Nanobody variants against a Treponema BrnT family toxin

The nanobody covered a surface of the Treponema BrnT family toxin made up of several strands, an adjoining loop and a helix near the C-terminus. This surface offered exposed backbone for hydrogen bonding, along with hydrophobic side chains set among polar ones. All structures and outcomes described here were computed, with each design judged at its modelled interface, and none was measured.

Target sequence: MERNTEFVYLDTFVWDTDKNELNKKKHGGVSFELASRVFNDPLLYNVYDYSHSDDEYREKYIGKIEGHYIVSVIATDRDNLIRLISARKADKMEVRCYEENAKRIQSY

Starting nanobody sequence: DVQLVESGGGLVQAGGSLRLSCAASGFRSSFGVMYWGRQAPGKGREWVSGINYDGTSAAYASSVKGRFTISRDNAKNTLYLQMNNLKPEDTALYYCARNNSEVGVPDYYWGQGTQVTVSS

A model of the two together, with the target as the first chain:
């Protein structure tokens, strides 16, 4: 118990409040409340996060918020909840992958 | 082992209904977006419908909107497509698909499909 951490539960999402505050400071004010909205994107895609999956299975979710705002979210699936771990604006490569994926789905 | 298995297809008269199922297994996460697609004889594949991780947001191709309803039951890892007021042009092989998260780039698992034939 290194921290007396409060968890927020919102629908199917859960996060550590201290990690949310840190994420906002590190990533241009991106909150986990905002980041959770990527899961409403029907073109959302996810990949296994090899770089951050130590003792816990983690995935990176890439999705769009507000039409043109693409976000990269690191999360884990535990106990039928999605635990948000970090979130940031998608980088150029992630945006390109999202856009290419969207074209493939829609050109079916 | 990842598997997507469609069922519920068959022969039905125009105006009738069918309910398709897609049993998903072997995925590490139950929260992926899932899709239904179809391929009619001699035609390219067509996206039909998609649904978000918890079933609260769905999208439909214009050709099926108002007639088809996508849903999912995450406790059973099963995707559904309720097809009402079927028309002969709905005749196709129907398949479900899901993002393949293990390859690090956009890719999809998809099933073998289930045949739907709508007769006049």
């Amino acid at each position: 118990m290194e921290r007396n951490t409060e968890f927020v539960y919102l629908d199917t999402f859960v996060w550590d409040t201290d990690k949310n505050e840190l994420n906002k400071k590190k990533h241009g004010g991106v909150s986990f409340e905002l980041a959770s909205r990527v899961f409403n994107d029907p073109l959302l895609y996810n990949v296994y996060d090899y770089s951050h999956s130590d003792d816990e299975y983690r995935e990176k979710y890439i999705g769009k918020i507000e039409g043109h705002y693409i976000v990269s979210v690191i999360a884990t699936d535990r106990d039928n909840l999605i635990r948000l771990i970090s979130a940031r604006k998608a980088d150029k490569m992630e945006v390109r992958c999202y856009e290419e994926n969207a074209k493939r789905i829609q050109s079916y | 082992d990842v598997q997507l298995v469609e069922s519920g297809g068959g022969l039905v008269q125009a105006g009738g209904s069918l309910r398709l199922s897609c049993a998903a297994s072997g995925f590490r996460s139950s929260f992926g977006v899932m899709y239904w697609g179809r391929q009619a004889p001699g035609k390219g594949r067509e996206w039909v419908s998609g649904i978000n991780y918890d079933g609260t947001s769905a999208a439909y191709a214009s050709s099926v909107k108002g007639r088809f309803t996508i849903s999912r039951d995450n406790a059973k890892n099963t995707l559904y497509l309720q097809m009402n007021n079927l028309k002969p042009e709905d005749t196709a092989l129907y398949y479900c698909a899901r993002n393949n998260s293990e390859v690090g780039v956009p890719d999809y698992y998809w099933g073998q499909g289930t045949q739907v034939t709508v007769s006049s």

Each step mutated the running best, initially the starting nanobody, and was compared with it.

1. Y53F removed the hydroxyl from a CDR2 tyrosine that hydrogen-bonded to target T12 and lay against T12, F13, F39 and I82. The variant was a poorer predicted binder. It could not be placed reliably on the target, so any role for the hydroxyl in seating the ring remained a guess.

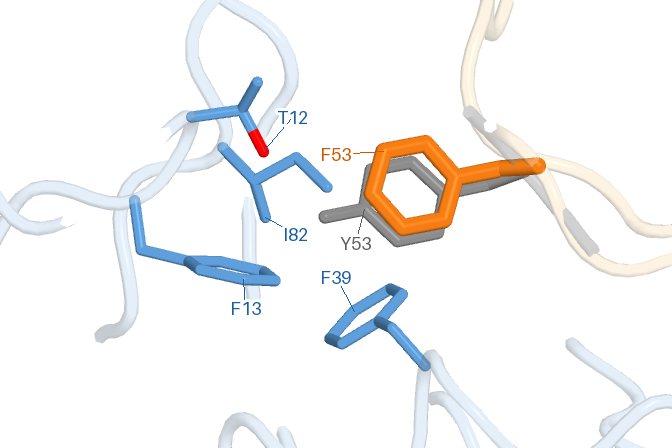
Y53F is shown with the old side chain in gray, the new one in orange and target T12, F13, F39 and I82 in blue. Throughout, dashed lines are the polar contacts of just the one model drawn; a bond that most other predictions lack is treated as absent in the text.

2. V33P+S101P changed a CDR1 valine resting on target P42 and L44, and a CDR3 serine that touched target N46 and V47 and hydrogen-bonded to E59 and the Y48 backbone. The pair came out far ahead in the prediction and became the running best. Binder P33 kept the valine's partners, while P101 preserved the backbone bond and added packing against target Y48 and E59. Binder Y35 also gained a bond to the target L44 backbone. The prolines may have stiffened their loops in a suitable shape, though neither was tested alone.

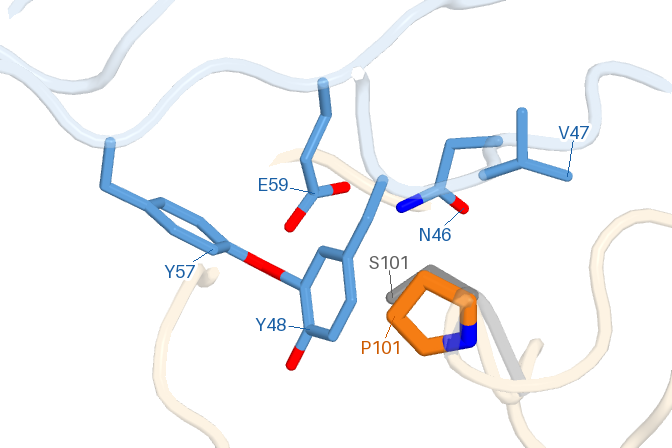
S101P is shown beside target N46, V47, Y48 and E59.

3. P101V+Y108S replaced that CDR3 proline, which lay along target N46 to Y48, and a CDR3 tyrosine that packed against and hydrogen-bonded to target N101. Predicted binding was much weaker. Binder V101 bonded to the target backbone at N46 instead of Y48, and S108 made no lasting contact. A shift of CDR3 along the strand may have contributed.

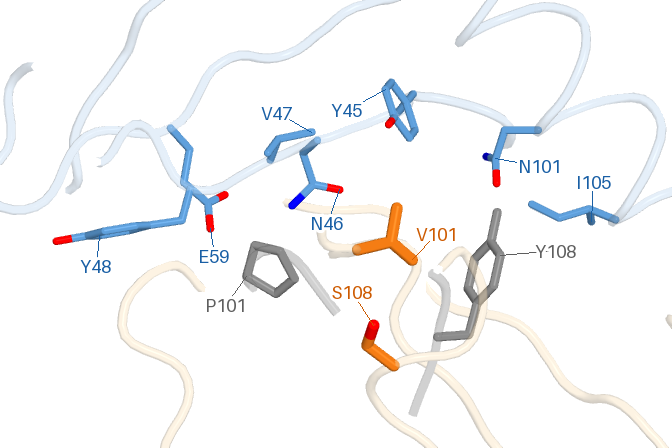
P101V+Y108S is shown with target Y45 to Y48 and N101.

4. Y53N put a small amide in place of the CDR2 ring that contacted target T12, F39 and I82. It was predicted to be severely damaging. The asparagine reached only target F39, suggesting that it was too small and polar for this largely hydrophobic patch.

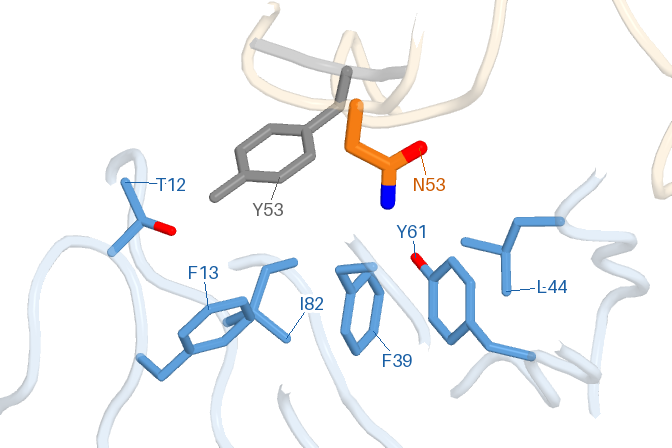
Y53N is shown among target T12, F13, F39 and I82.

5. Y35P+S57A altered a CDR1 tyrosine that touched target I105 and bonded to the backbone of P42 and L44, plus a CDR2 serine bonded to the target N40 backbone. This variant fell far behind in the prediction, with no dependable binding geometry. Both hydroxyls were gone, and proline may also have distorted the nanobody's own strand.

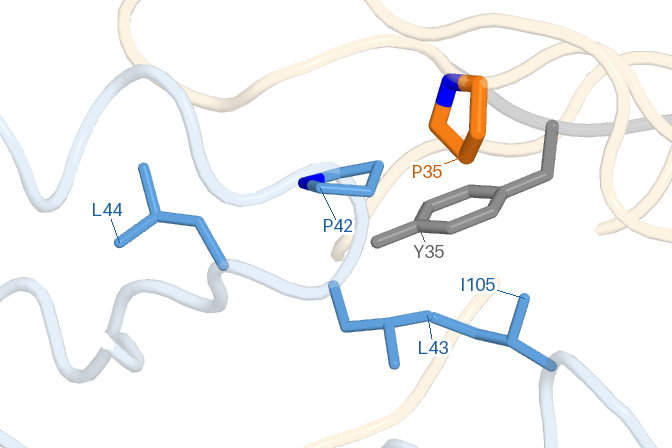
Y35P is shown near target P42, L43, L44 and I105.

6. R28K+S29F changed neighbours in CDR1, where the arginine leaned on target Y57 and the serine grazed target Y61. The pair was predicted to be advantageous and was carried forward. Binder K28 formed a salt bridge with target D77 and a hydrogen bond to N80, whereas F29 found no stable partner. In CDR2, N52 gained contacts with target N40 and P42, while Y53 lost its bond to target T12 and its contact with I82, and S57 lost its bond to target N40. The charge pairing was a plausible cause, but it was not isolated.

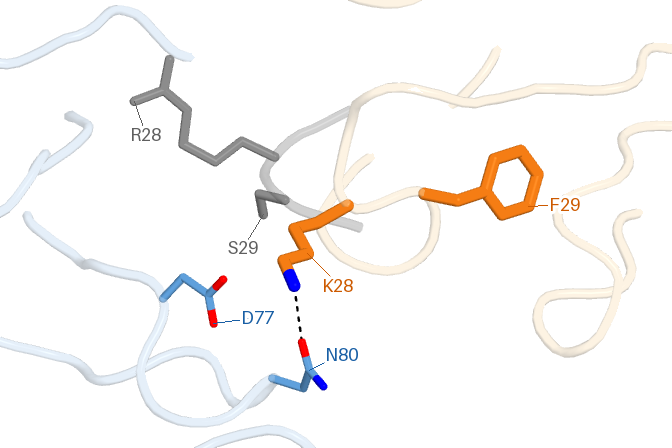
R28K+S29F is shown with target D77 and N80, the old binder overlaid on the new pose.

7. Y53W+G104E enlarged the CDR2 ring lying on target T12, F13 and F39, and placed a charge at a CDR3 position that skimmed target V47. The design was predicted to bind more weakly. Binder W53 lost target F13, and E104 stayed at the margin. The larger ring may have fitted less well, although either mutation could have contributed.

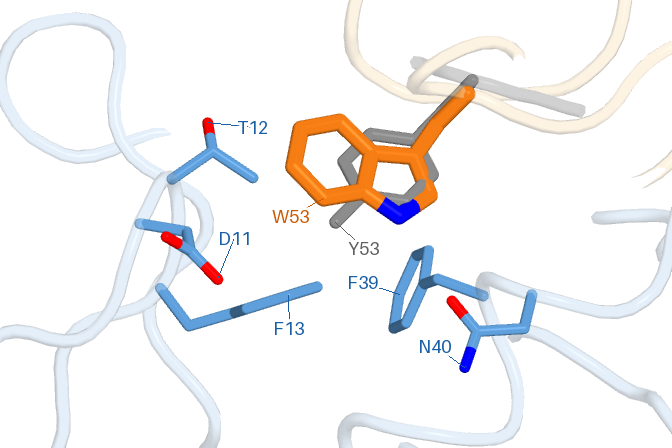
Y53W is shown beside target T12, F13 and F39.

8. S57M+G104M put methionines at a CDR2 position that brushed target N40 and P42 and a CDR3 position that brushed target V47. The pair was predicted to be tolerated, with no clear gain, and was not kept. Neither methionine made more than glancing contact, probably because both sat at the rim of the interface.

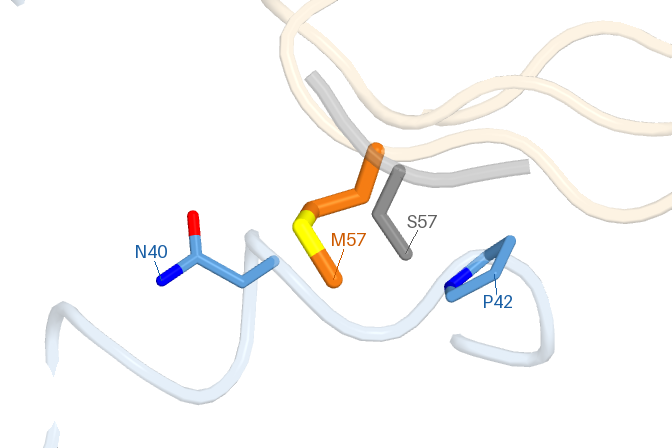
S57M is shown with target N40 and P42.

9. Y108Q exchanged the CDR3 tyrosine that lay against and bonded to target N101. It came out about level in the prediction, leaving the running best unchanged. The glutamine hydrogen-bonded to target N101 and R104, which may have offset the loss of the ring's packing.

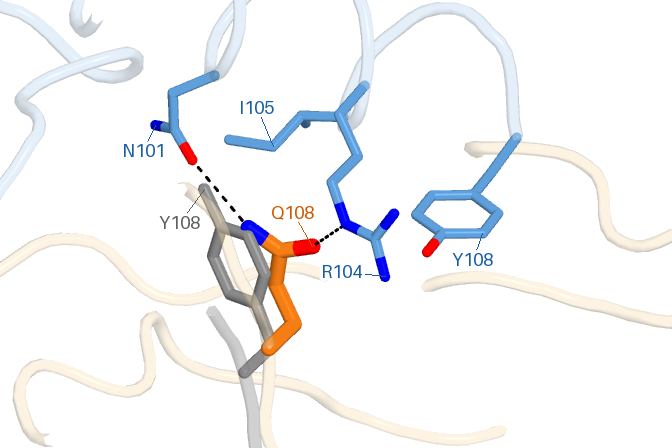
Binder Y108Q is shown near target N101, R104, I105 and the target's own Y108.

10. P33I+I51D replaced the CDR1 proline on target P42 and L44 and a CDR2 isoleucine that scarcely reached P42. The result was a far poorer predicted binder, whose position on the target was uncertain. Residue 51 usually faces a nanobody's core, so a charge there may have disturbed the fold.

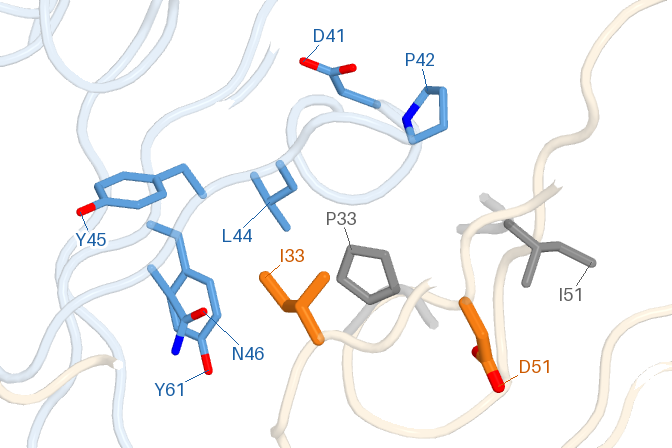
P33I+I51D is shown with target D41, P42, L44 and Y45.

11. F31L+V105L changed a CDR1 phenylalanine nestled against target D77, N80, L81 and I82, and a CDR3 valine just within reach of target V47. The variant came out behind in the prediction. Binder L31 retained only target D77 and I82, and L105 remained peripheral. Leucine probably covered this patch less fully than the flat ring had.

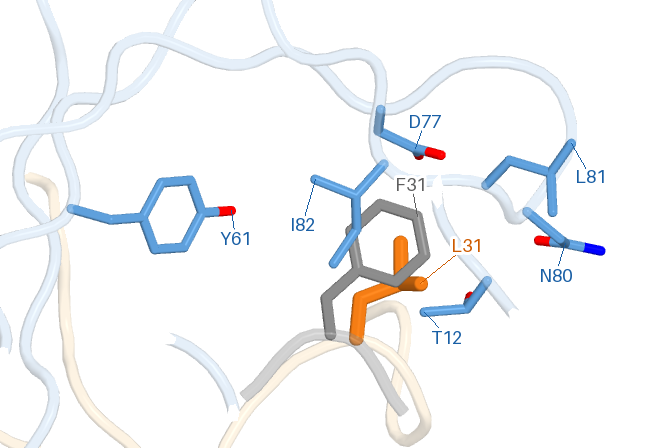
F31L is shown among target D77, N80, L81 and I82.

12. K28T+N99Q replaced the CDR1 lysine bonded to target D77 and N80, and lengthened a CDR3 asparagine that lay on target Y45 and N46 and bonded to the N46 backbone. The combination was predicted to be highly damaging. No trustworthy pose emerged to explain this, though threonine could not have kept the salt bridge.

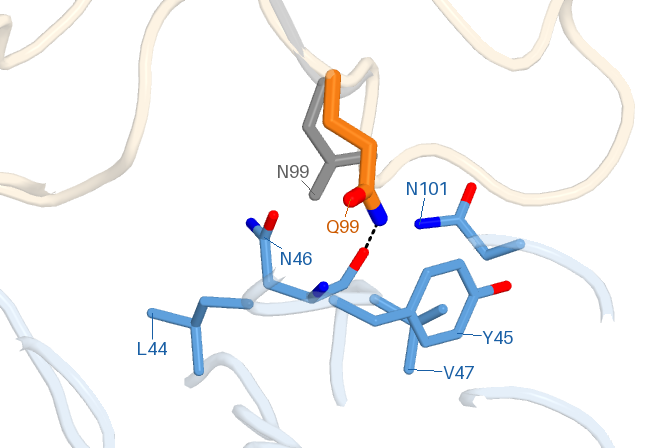
N99Q is shown beside target L44 to V47 and N101.

13. G50M added a side chain in CDR2, where glycine had only faint contact with target P42. The variant was predicted to bind more tightly and became the running best. The methionine settled against target P42, L43 and I105, apparently filling a hydrophobic gap between the loop and the helix.

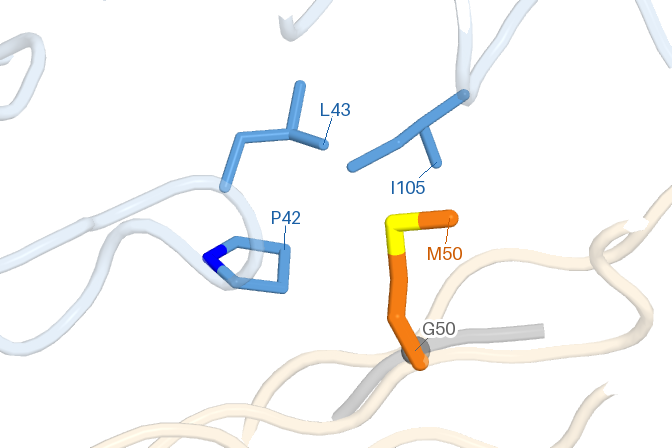
G50M is shown with target P42, L43 and I105.

14. Y53W, this time alone, replaced the CDR2 tyrosine on target T12, F13 and F39. It gave a poorer predicted binder. Tryptophan touched the same residues, so the contacts did not explain the loss.

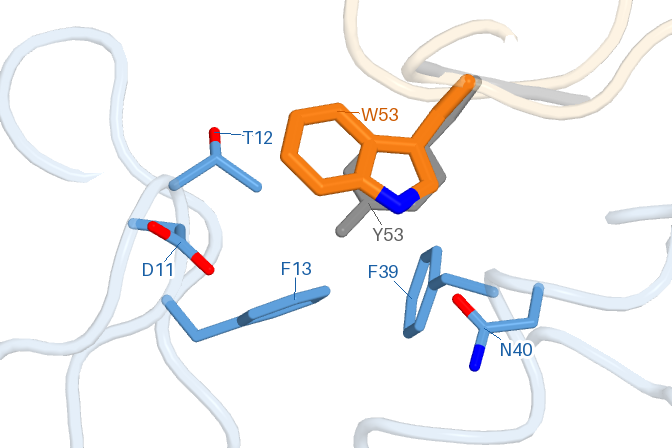
Y53W is shown near target D11, T12, F13, F39 and N40.

15. N99D put an acid in place of the CDR3 amide that rested on target Y45 and N46 and bonded to the N46 backbone. The mutation was predicted to be damaging. Aspartate only grazed target L44, Y45 and N46, perhaps because it could not donate a hydrogen bond and its charge was costly to bury.

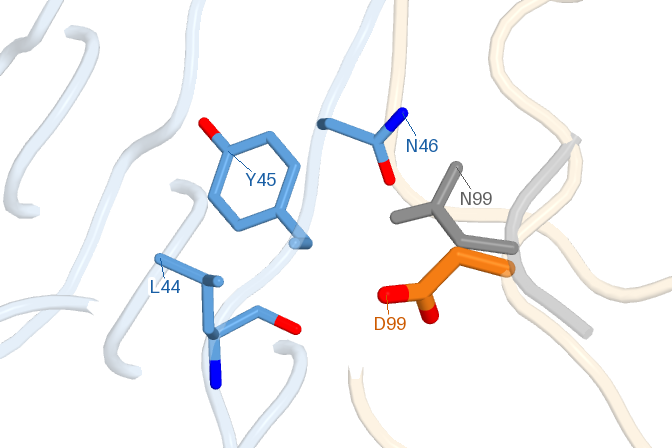
N99D is shown with target L44, Y45 and N46.

16. N99Q+V105P changed the same asparagine on target Y45 and N46, together with the CDR3 valine at the edge of target V47. Predicted binding was weaker. Binder Q99 kept the backbone bond but no longer packed against target N46. Binder P105 took over target Y45 and N101 from binder P106, which now met target R104. The loop seemed to have traded contacts for a poorer fit.

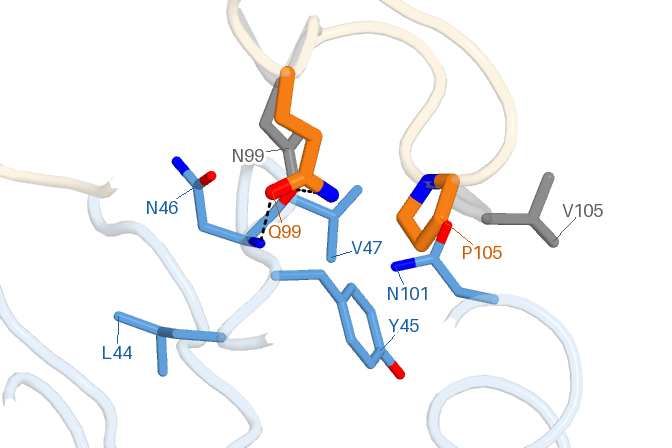
N99Q+V105P is shown beside target Y45, N46, V47 and N101.

The best design overall came from step 13 and carried R28K+S29F+V33P+G50M+S101P. It was a far better predicted binder than the start, and its interface was modelled with confidence.

Final nanobody sequence: DVQLVESGGGLVQAGGSLRLSCAASGFKFSFGPMYWGRQAPGKGREWVSMINYDGTSAAYASSVKGRFTISRDNAKNTLYLQMNNLKPEDTALYYCARNNPEVGVPDYYWGQGTQVTVSS

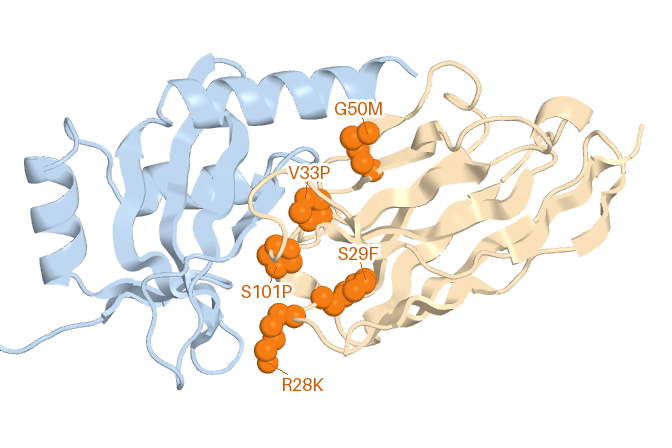
The whole final complex is shown with the target in pale blue, the binder in pale orange and the side chains that differ from the start as orange spheres.

Along the target's Y45 to Y48 strand, the predictions favored a CDR3 that hydrogen-bonded to the backbone, with asparagine at binder position 99 and proline at 101. Over the target's P42 to L44 loop, they favored proline at 33, a hydrogen-bonding tyrosine at 35 and a hydrophobic methionine at 50 reaching across to target I105. The preferred aromatic residues were tyrosine at 53, against target F13 and F39, and phenylalanine at 31, against target L81 and I82, with lysine at 28 pairing with target D77 nearby. Of these choices, only those at 50, 53 and 99 were supported by single mutations.

Binder positions 57 and 104 tolerated methionine, and 108 tolerated a glutamine that still bonded to the target helix. The predictions disfavored phenylalanine, asparagine or tryptophan at 53 and an acid at 99. They also disfavored the paired mutations that lengthened residue 99, put a charge at 51, or removed binder F31, Y35, P33 or P101.